## Starting design

The target is a bacterial GrpB family protein, and the binder is a 65-residue minibinder with three helices. All structures and binding effects here are predicted by computation, not measured in a laboratory.

Target sequence: METLEAKIARVVKEEVAVVPYDPRWPAMFAEERRHLLSCLPHDLVGRIEHFGSTAVPGLAAKPIVDILVEVTSLDATRQRIVPILEAQGYDYFWRPSWGDDTPPFYAWFIKRDMNGDRTHHIHMVEAHFEHWDRLKFRDYLIAHPDVAREYGELKLRLSHAHHDDRVSYTAAKGDFIKRVTGKAKGERTPP

Starting binder: GSFADYLSDEEKEEYIKAMRVMYKALSKKEEKTFQKKINKAEKKGDKKKVIYLYDYILYLLVINE

Predicted complex (target, then binder):
């Protein structure tokens, strides 16, 4: 049984580079969605959505398919879902939820291929989590390829400018995401 | 509540100890940013804040994107 310390030490060594869009990413999502539905308790699982940069056609991204899963309870997820996925070799991180000055905290899993390379990141959150707004960001980028290209170029520029400062990179990227998500929700331009 | 609210003090210490391995993956600039904040929280005995800071580092290193 691997300790939390050993799992963290292993996971933080893994480097993943941005690559051009791969048209296989939607199929990888669909396959994982089918797998999750085949083995997880249906009373706990609602929406299963492809999100993040791999969900936007043409957008360069790290080749890790991000999946957002609606669960009825994070506590029930820890008790009933985590053992199922860990038995299949997924890496699990239980993150704090609730709190004024923390990022969204949820159940998070890494799925790997036979070589040990990450293929999917699975984020399990409850229905009221802010992460569901990430779907509006996704849909906006799909509908506005010029904005998606701007985002891809921004990420590359920030990566070079802040190669040793992921805090600044994440903050600047976050400003873009917040602004575009606001447009998608109609906060500046009513639909 | 937060995840930290459900942990005993002993469990918080074990979590914090495990999460310290992430410093090896930080740049020196990043390390300076977090070391000052973590030291301040530890001096106050604020284990919830320490856990939050380590979770944010995990986000930056592993989850980010």
């Amino acid at each position: 049984m691997e300790t939390l310390e050993a799992k963290i030490a292993r996971v933080v060594k893994e480097e993943v580079a941005v690559v051009p869009y791969d048209p296989r990413w939607p199929a990888m999502f669909a396959e994982e969605r089918r797998h999750l539905l085949s083995c997880l308790p249906h009373d706990l699982v609602g929406r299963i959505e492809h999100f993040g940069s791999t969900a936007v056609p043409g957008l360069a991204a790290k080749p890790i398919v991000d999946i957002l899963v609606e669960v009825t309870s994070l506590d029930a997820t820890r008790q009933r879902i985590v053992p199922i996925l860990e038995a299949q070799g997924y890496d699990y991180f239980w993150r704090p939820s609730w709190g004024d000055d923390t990022p969204p905290f949820y159940a998070w899993f890494i799925k790997r291929d036979m070589n040990g390379d990450r293929t999917h990141h699975i984020h399990m959150v409850e229905a009221h989590f802010e992460h569901w707004d990430r779907l509006k960001f996704r849909d906006y980028l799909i509908a506005h390829p010029d904005v998606a290209r701007e985002y891809g170029e921004l990420k590359l520029r920030l990566s070079h400018a802040h190669h040793d400062d992921r805090v600044s990179y994440t903050a600047a990227k976050g400003d873009f995401i917040k602004r575009v998500t606001g447009k998608a929700k109609g906060e500046r331009t009513p639909p | 509540g937060s995840f930290a609210d459900y942990l005993s003090d002993e469990e918080k210490e074990e979590y914090i100890k495990a999460m310290r391995v992430m410093y090896k993956a930080l740049s020196k600039k990043e390390e300076k940013t977090f070391q000052k904040k973590i030291n301040k929280a530890e001096k106050k005995g604020d284990k919830k804040k320490v856990i939050y800071l380590y979770d944010y580092i995990l986000y930056l290193l592993v989850i980010n994107e």

Binder helix 1 lies along the target helix running from Leu4 to Val12, and helix 2 meets target residues Asp164 to Val167. Helix 3 reaches from the target's Pro96 and Phe93 to Trp108 and Thr170. Each step is compared with the reference, the best design so far.

## Step 1: Ala25

Isoleucine goes in place of Ala25, a helix 1 residue that touches the target's Val12 and hydrogen-bonds through its backbone to Arg166. Predicted binding is impaired. Ile25 reaches target Ala9, Val12 and Lys13 but loses the hydrogen bond, suggesting that extra bulk holds the backbone away from Arg166.

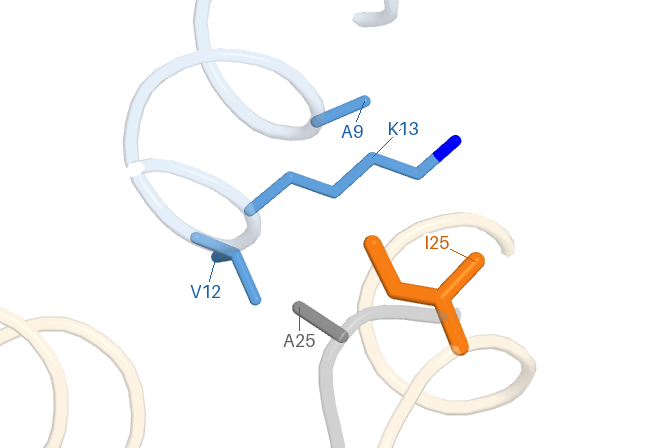
Isoleucine in place of Ala25 near Ala9, Val12 and Lys13, with the old side chain gray, the new one orange and target residues blue. These views use one predicted model apiece and draw its polar contacts as dashes; a bond that most other predictions lack is treated as absent in the text.

## Step 2: Phe3 and Val62

Glutamate goes in place of Phe3, which touches target Trp94, and phenylalanine in place of Val62, which sits against target Val11, Val12 and Trp108. Modelled binding is worse than that of the reference. Glu3 gains a salt bridge to target Arg78. Phe62 keeps its hydrophobic neighbours but loses valine's backbone hydrogen bond to target Arg118. The ring may be too large, though neither change is tested alone.

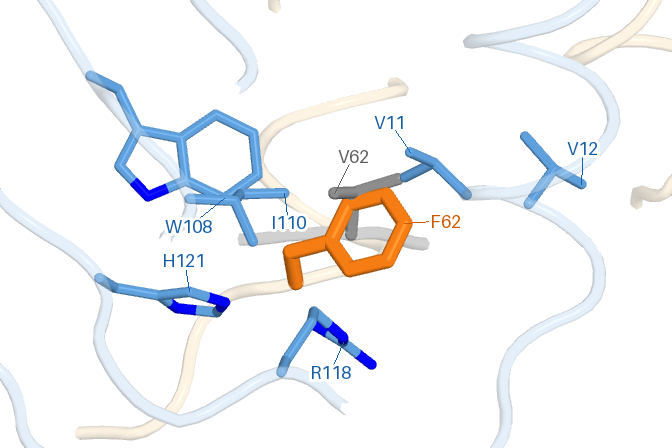
Phenylalanine in place of Val62, with target Val11, Val12, Trp108 and Arg118.

## Step 3: Asn64

Aspartate goes in place of Asn64, which hydrogen-bonds to target Thr170 and Lys173. Predicted affinity decreases. The binder shifts, and Asp64 pairs with target Lys173 and Tyr169 but leaves Thr170. The neutral amide, able to donate as well as accept hydrogen bonds, probably suits this spot better.

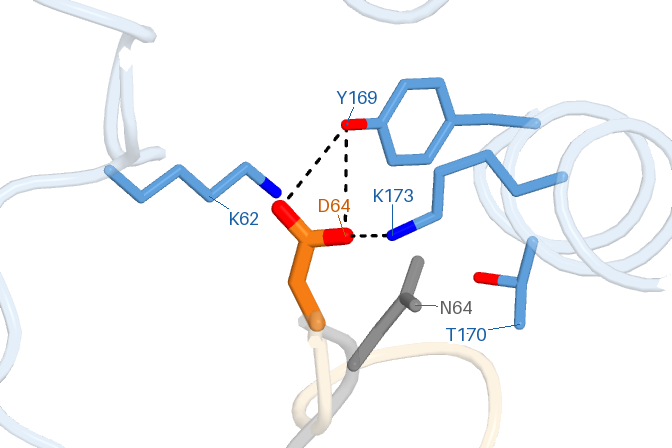
Aspartate in place of Asn64, with target Lys62, Tyr169, Thr170 and Lys173.

## Step 4: Lys48

Arginine goes in place of Lys48, a helix 3 residue with no lasting target contact. The change is predicted to be beneficial, and it joins the reference. Arg48 only grazes target Asp101, while the binder's Ser2 and Phe3 gain hydrogen bonds to that residue and Phe3 meets target Phe105. The benefit may therefore be indirect.

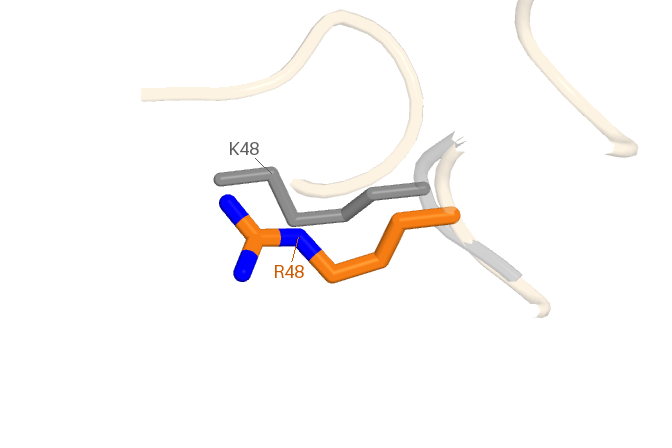
Arginine in place of Lys48, with no target residue near enough to draw.

## Step 5: Tyr6 and Glu30

Histidine goes in place of Tyr6, which rests against target Trp94 and Phe105, and tyrosine in place of Glu30, which forms a salt bridge with target Arg166. Predicted binding is severely impaired. No reliable binding arrangement emerges. Losing either the larger aromatic surface or the charge pair could be responsible.

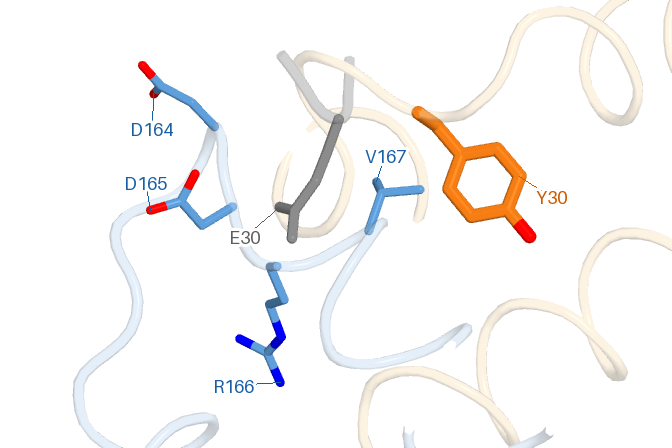
Tyrosine in place of Glu30, with target Asp164 through Val167.

## Step 6: Tyr52 and Leu58

Leucine goes in place of Tyr52, which touches target Pro96 and the Gly99 to Asp101 loop, and phenylalanine in place of Leu58, which touches target Ile8 and Phe93. Computed binding is better than that of the reference, and both changes are kept. Leu52 trades backbone hydrogen bonds with that loop for a place against target Pro96 and Trp98. Phe58 extends to target Arg95 and Trp108. Fuller hydrophobic packing is a plausible reason, but the credit cannot be divided.

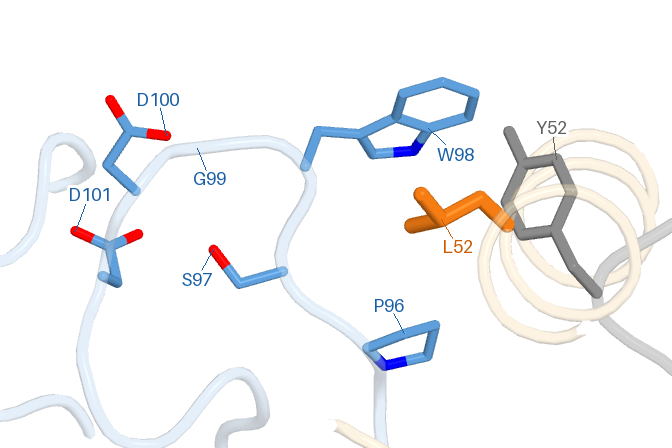
Leucine in place of Tyr52, with target Pro96 through Asp101.

## Step 7: Leu7

Isoleucine goes in place of Leu7, which touches target Trp94 from the binder's opening loop. Predicted affinity increases, and the change is carried forward. Ile7 touches both Trp94 and Phe105 of the target, and binder Ile51 also meets Trp94. Branching nearer the backbone seems to fit this aromatic patch better.

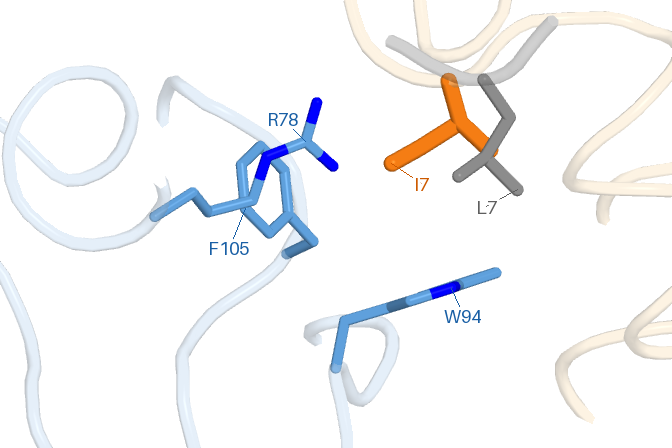
Isoleucine in place of Leu7, with target Arg78, Trp94 and Phe105.

## Step 8: Glu11 and Asp55

Glutamine goes in place of Glu11 and lysine in place of Asp55, residues that form salt bridges with target Arg78 and Arg95 respectively. The pair is predicted to be highly detrimental. Both bridges vanish, the binder shifts, and Lys55 moves against target Trp98. A positive charge near Arg95 is probably unfavorable, although this step cannot separate the changes.

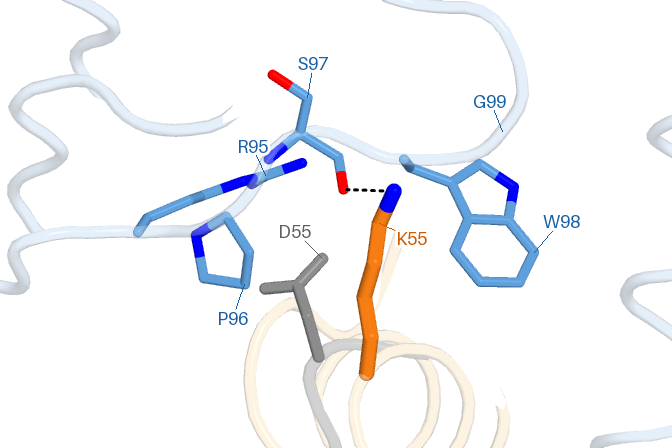
Lysine in place of Asp55, with target Arg95 through Gly99.

## Step 9: Tyr56 and Glu65

Leucine goes in place of Tyr56, which brushes target Trp98, Val167 and Thr170, and isoleucine in place of the terminal Glu65, which now has no persistent contact. Modelled binding is strongly impaired. Leu56 touches target Trp98, the Ile65 backbone hydrogen-bonds to target Lys173, and binder Ile7 leaves target Phe105. These contacts do not explain so large a drop.

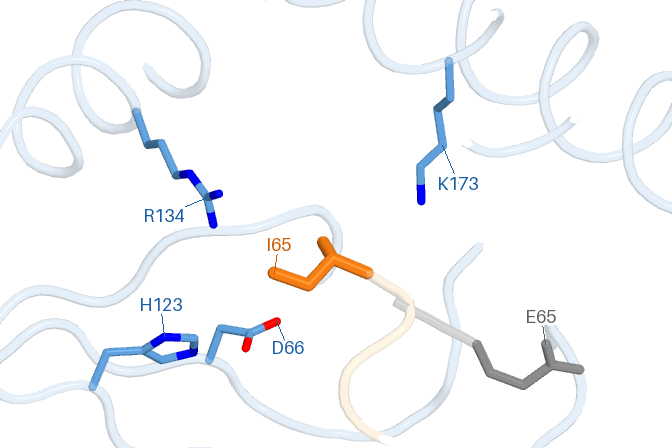
Isoleucine in place of Glu65, with the old binder laid onto the new pose near target Asp66, His123, Arg134 and Lys173.

## Step 10: Phe3 and Glu11

Methionine goes in place of Phe3, now against target Trp94 and Pro104, and leucine in place of Glu11, the partner of target Arg78. Predicted binding is about on par with the reference, which stays as it is. Met3 keeps only Pro104, and Leu11 makes no lasting contact. The Arg78 bridge appears dispensable here, which points toward position 55 as the problem in step 8.

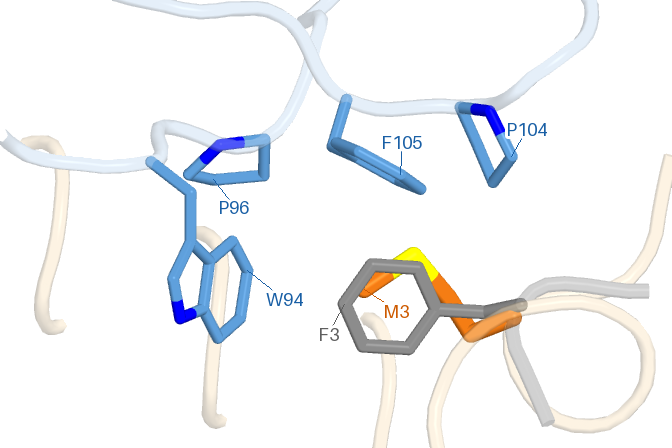
Methionine in place of Phe3, with target Trp94, Pro96, Pro104 and Phe105.

## Step 11: Val62

Glutamine goes in place of Val62, which nestles against target Val11 and Val12 with its backbone bonded to Arg118. Computed affinity decreases sharply. Gln62 touches target Trp108 and hydrogen-bonds to Arg118, but it leaves both valines and the binder shifts. Together with step 2, this suggests a site suited to a compact hydrophobic side chain.

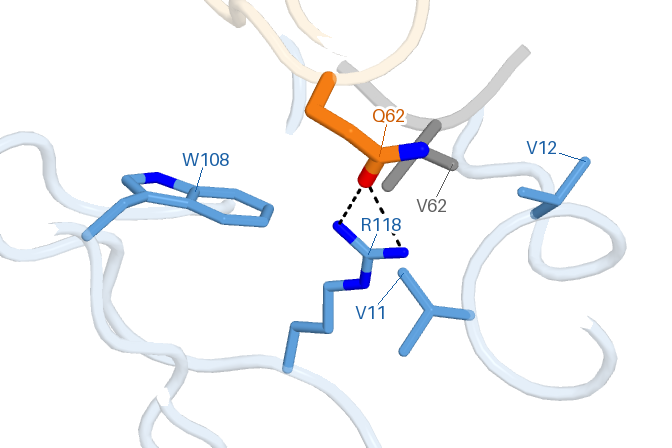
Glutamine in place of Val62, with target Val11, Val12, Trp108 and Arg118.

## Step 12: Asp55 and Tyr59

Asparagine goes in place of Asp55, the partner of target Arg95, and aspartate in place of Tyr59, which touches target Thr170. The combination is predicted to be very harmful to binding. Asn55 stays against target Pro96, while Asp59 takes over the Arg95 bridge and leaves Thr170. Moving the charge one helical turn apparently fails to make up for the original bridge, the tyrosine's packing, or both.

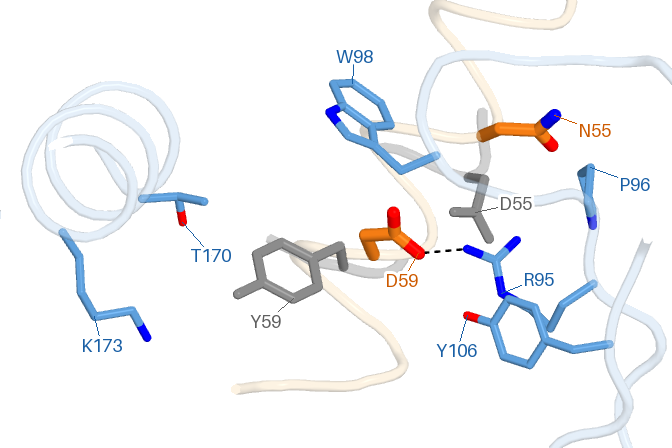
Asparagine in place of Asp55 and aspartate in place of Tyr59, with target Arg95, Pro96 and Thr170.

## Step 13: Leu52 and Asp55

Serine goes in place of Leu52, which lies against target Pro96 and Trp98, and lysine in place of Asp55, which pairs with target Arg95. Predicted binding is greatly impaired. Ser52 loses touch with the target, Lys55 keeps only Pro96, and the binder shifts. Every variant lacking Asp55 has fared much worse, which implicates its salt bridge, though each carries a second change.

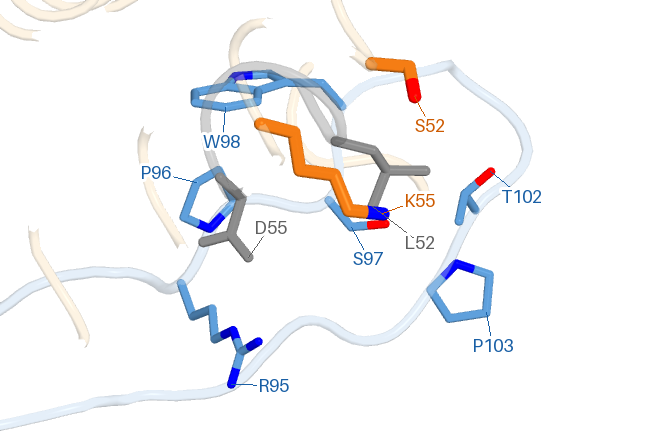
Serine in place of Leu52 and lysine in place of Asp55, with target Arg95 through Trp98.

## Step 14: Phe3 and Ala18

Isoleucine goes in place of Phe3, which touches target Trp94 and Pro104, and asparagine in place of Ala18, which faces target Leu4 and Glu5. Modelled binding is far worse than that of the reference. The binder finds no dependable placement. Since position 3 accepts methionine, crowding by Asn18 between the helices is a reasonable but unproven explanation.

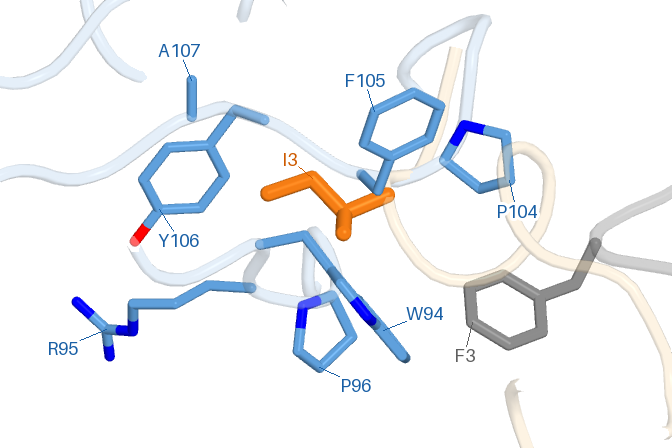
Isoleucine in place of Phe3, with the variant laid onto the earlier design's pose near target Trp94, Pro104 and Phe105.

## Step 15: Glu65

Proline goes in place of Glu65, which has no stable target contact. Predicted affinity decreases steeply. Pro65 touches target Val16 and hydrogen-bonds through its backbone to Lys62, while binder Tyr6, Arg48 and Ile51 lose contacts elsewhere. Both replacements at position 65 remove a negative charge near basic target residues, which may matter, but the contacts leave the cause unclear.

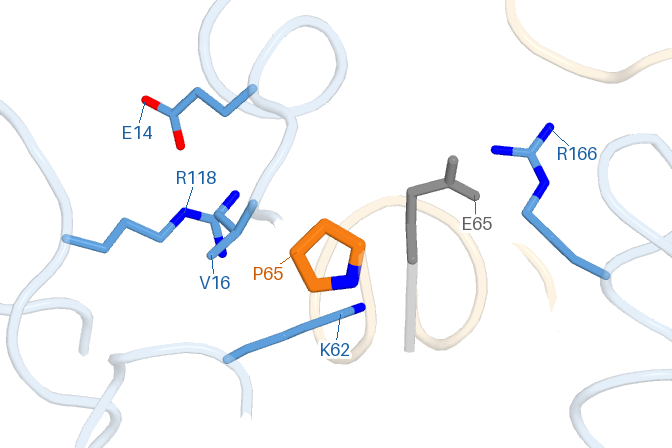
Proline in place of Glu65, with target Glu14, Val16, Lys62, Arg118 and Arg166.

## Final design

The best design carries isoleucine in place of Leu7, arginine in place of Lys48, leucine in place of Tyr52 and phenylalanine in place of Leu58. It is predicted to bind far better than the starting design, with a confidently modelled interface.

Final binder: GSFADYISDEEKEEYIKAMRVMYKALSKKEEKTFQKKINKAEKKGDKRKVILLYDYIFYLLVINE

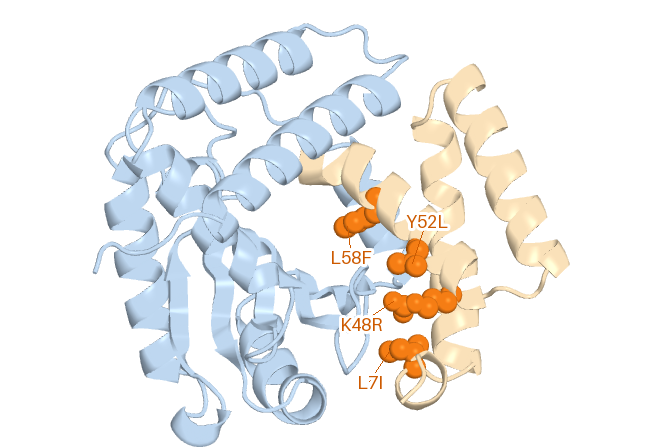
The final complex, with the target pale blue, the binder pale orange and side chains that differ from the start as orange spheres.

## What the target wants

The predictions favor hydrophobic cover for the target's exposed rings. Binder Tyr6 and Ile7 meet Phe105, Ile7 and Ile51 meet Trp94, Leu52 meets Pro96 and Trp98, and Phe58 meets Phe93 and Trp108. Against the target's first helix, they favor small side chains at binder positions 25 and probably 18, and a compact hydrophobic one at 62.

The favored polar contacts are binder Asp55 with target Arg95, neutral Asn64 with Thr170 and Lys173, and possibly Glu30 with Arg166. Binder positions 3 and 11 look more tolerant, and arginine is preferred to lysine at 48.

The predictions argue against bulk at 25, large or polar side chains at 62, removing the acid at 55, adding one at 64, and proline at 65. A new salt bridge or hydrogen bond is not enough when it displaces contacts that already fit.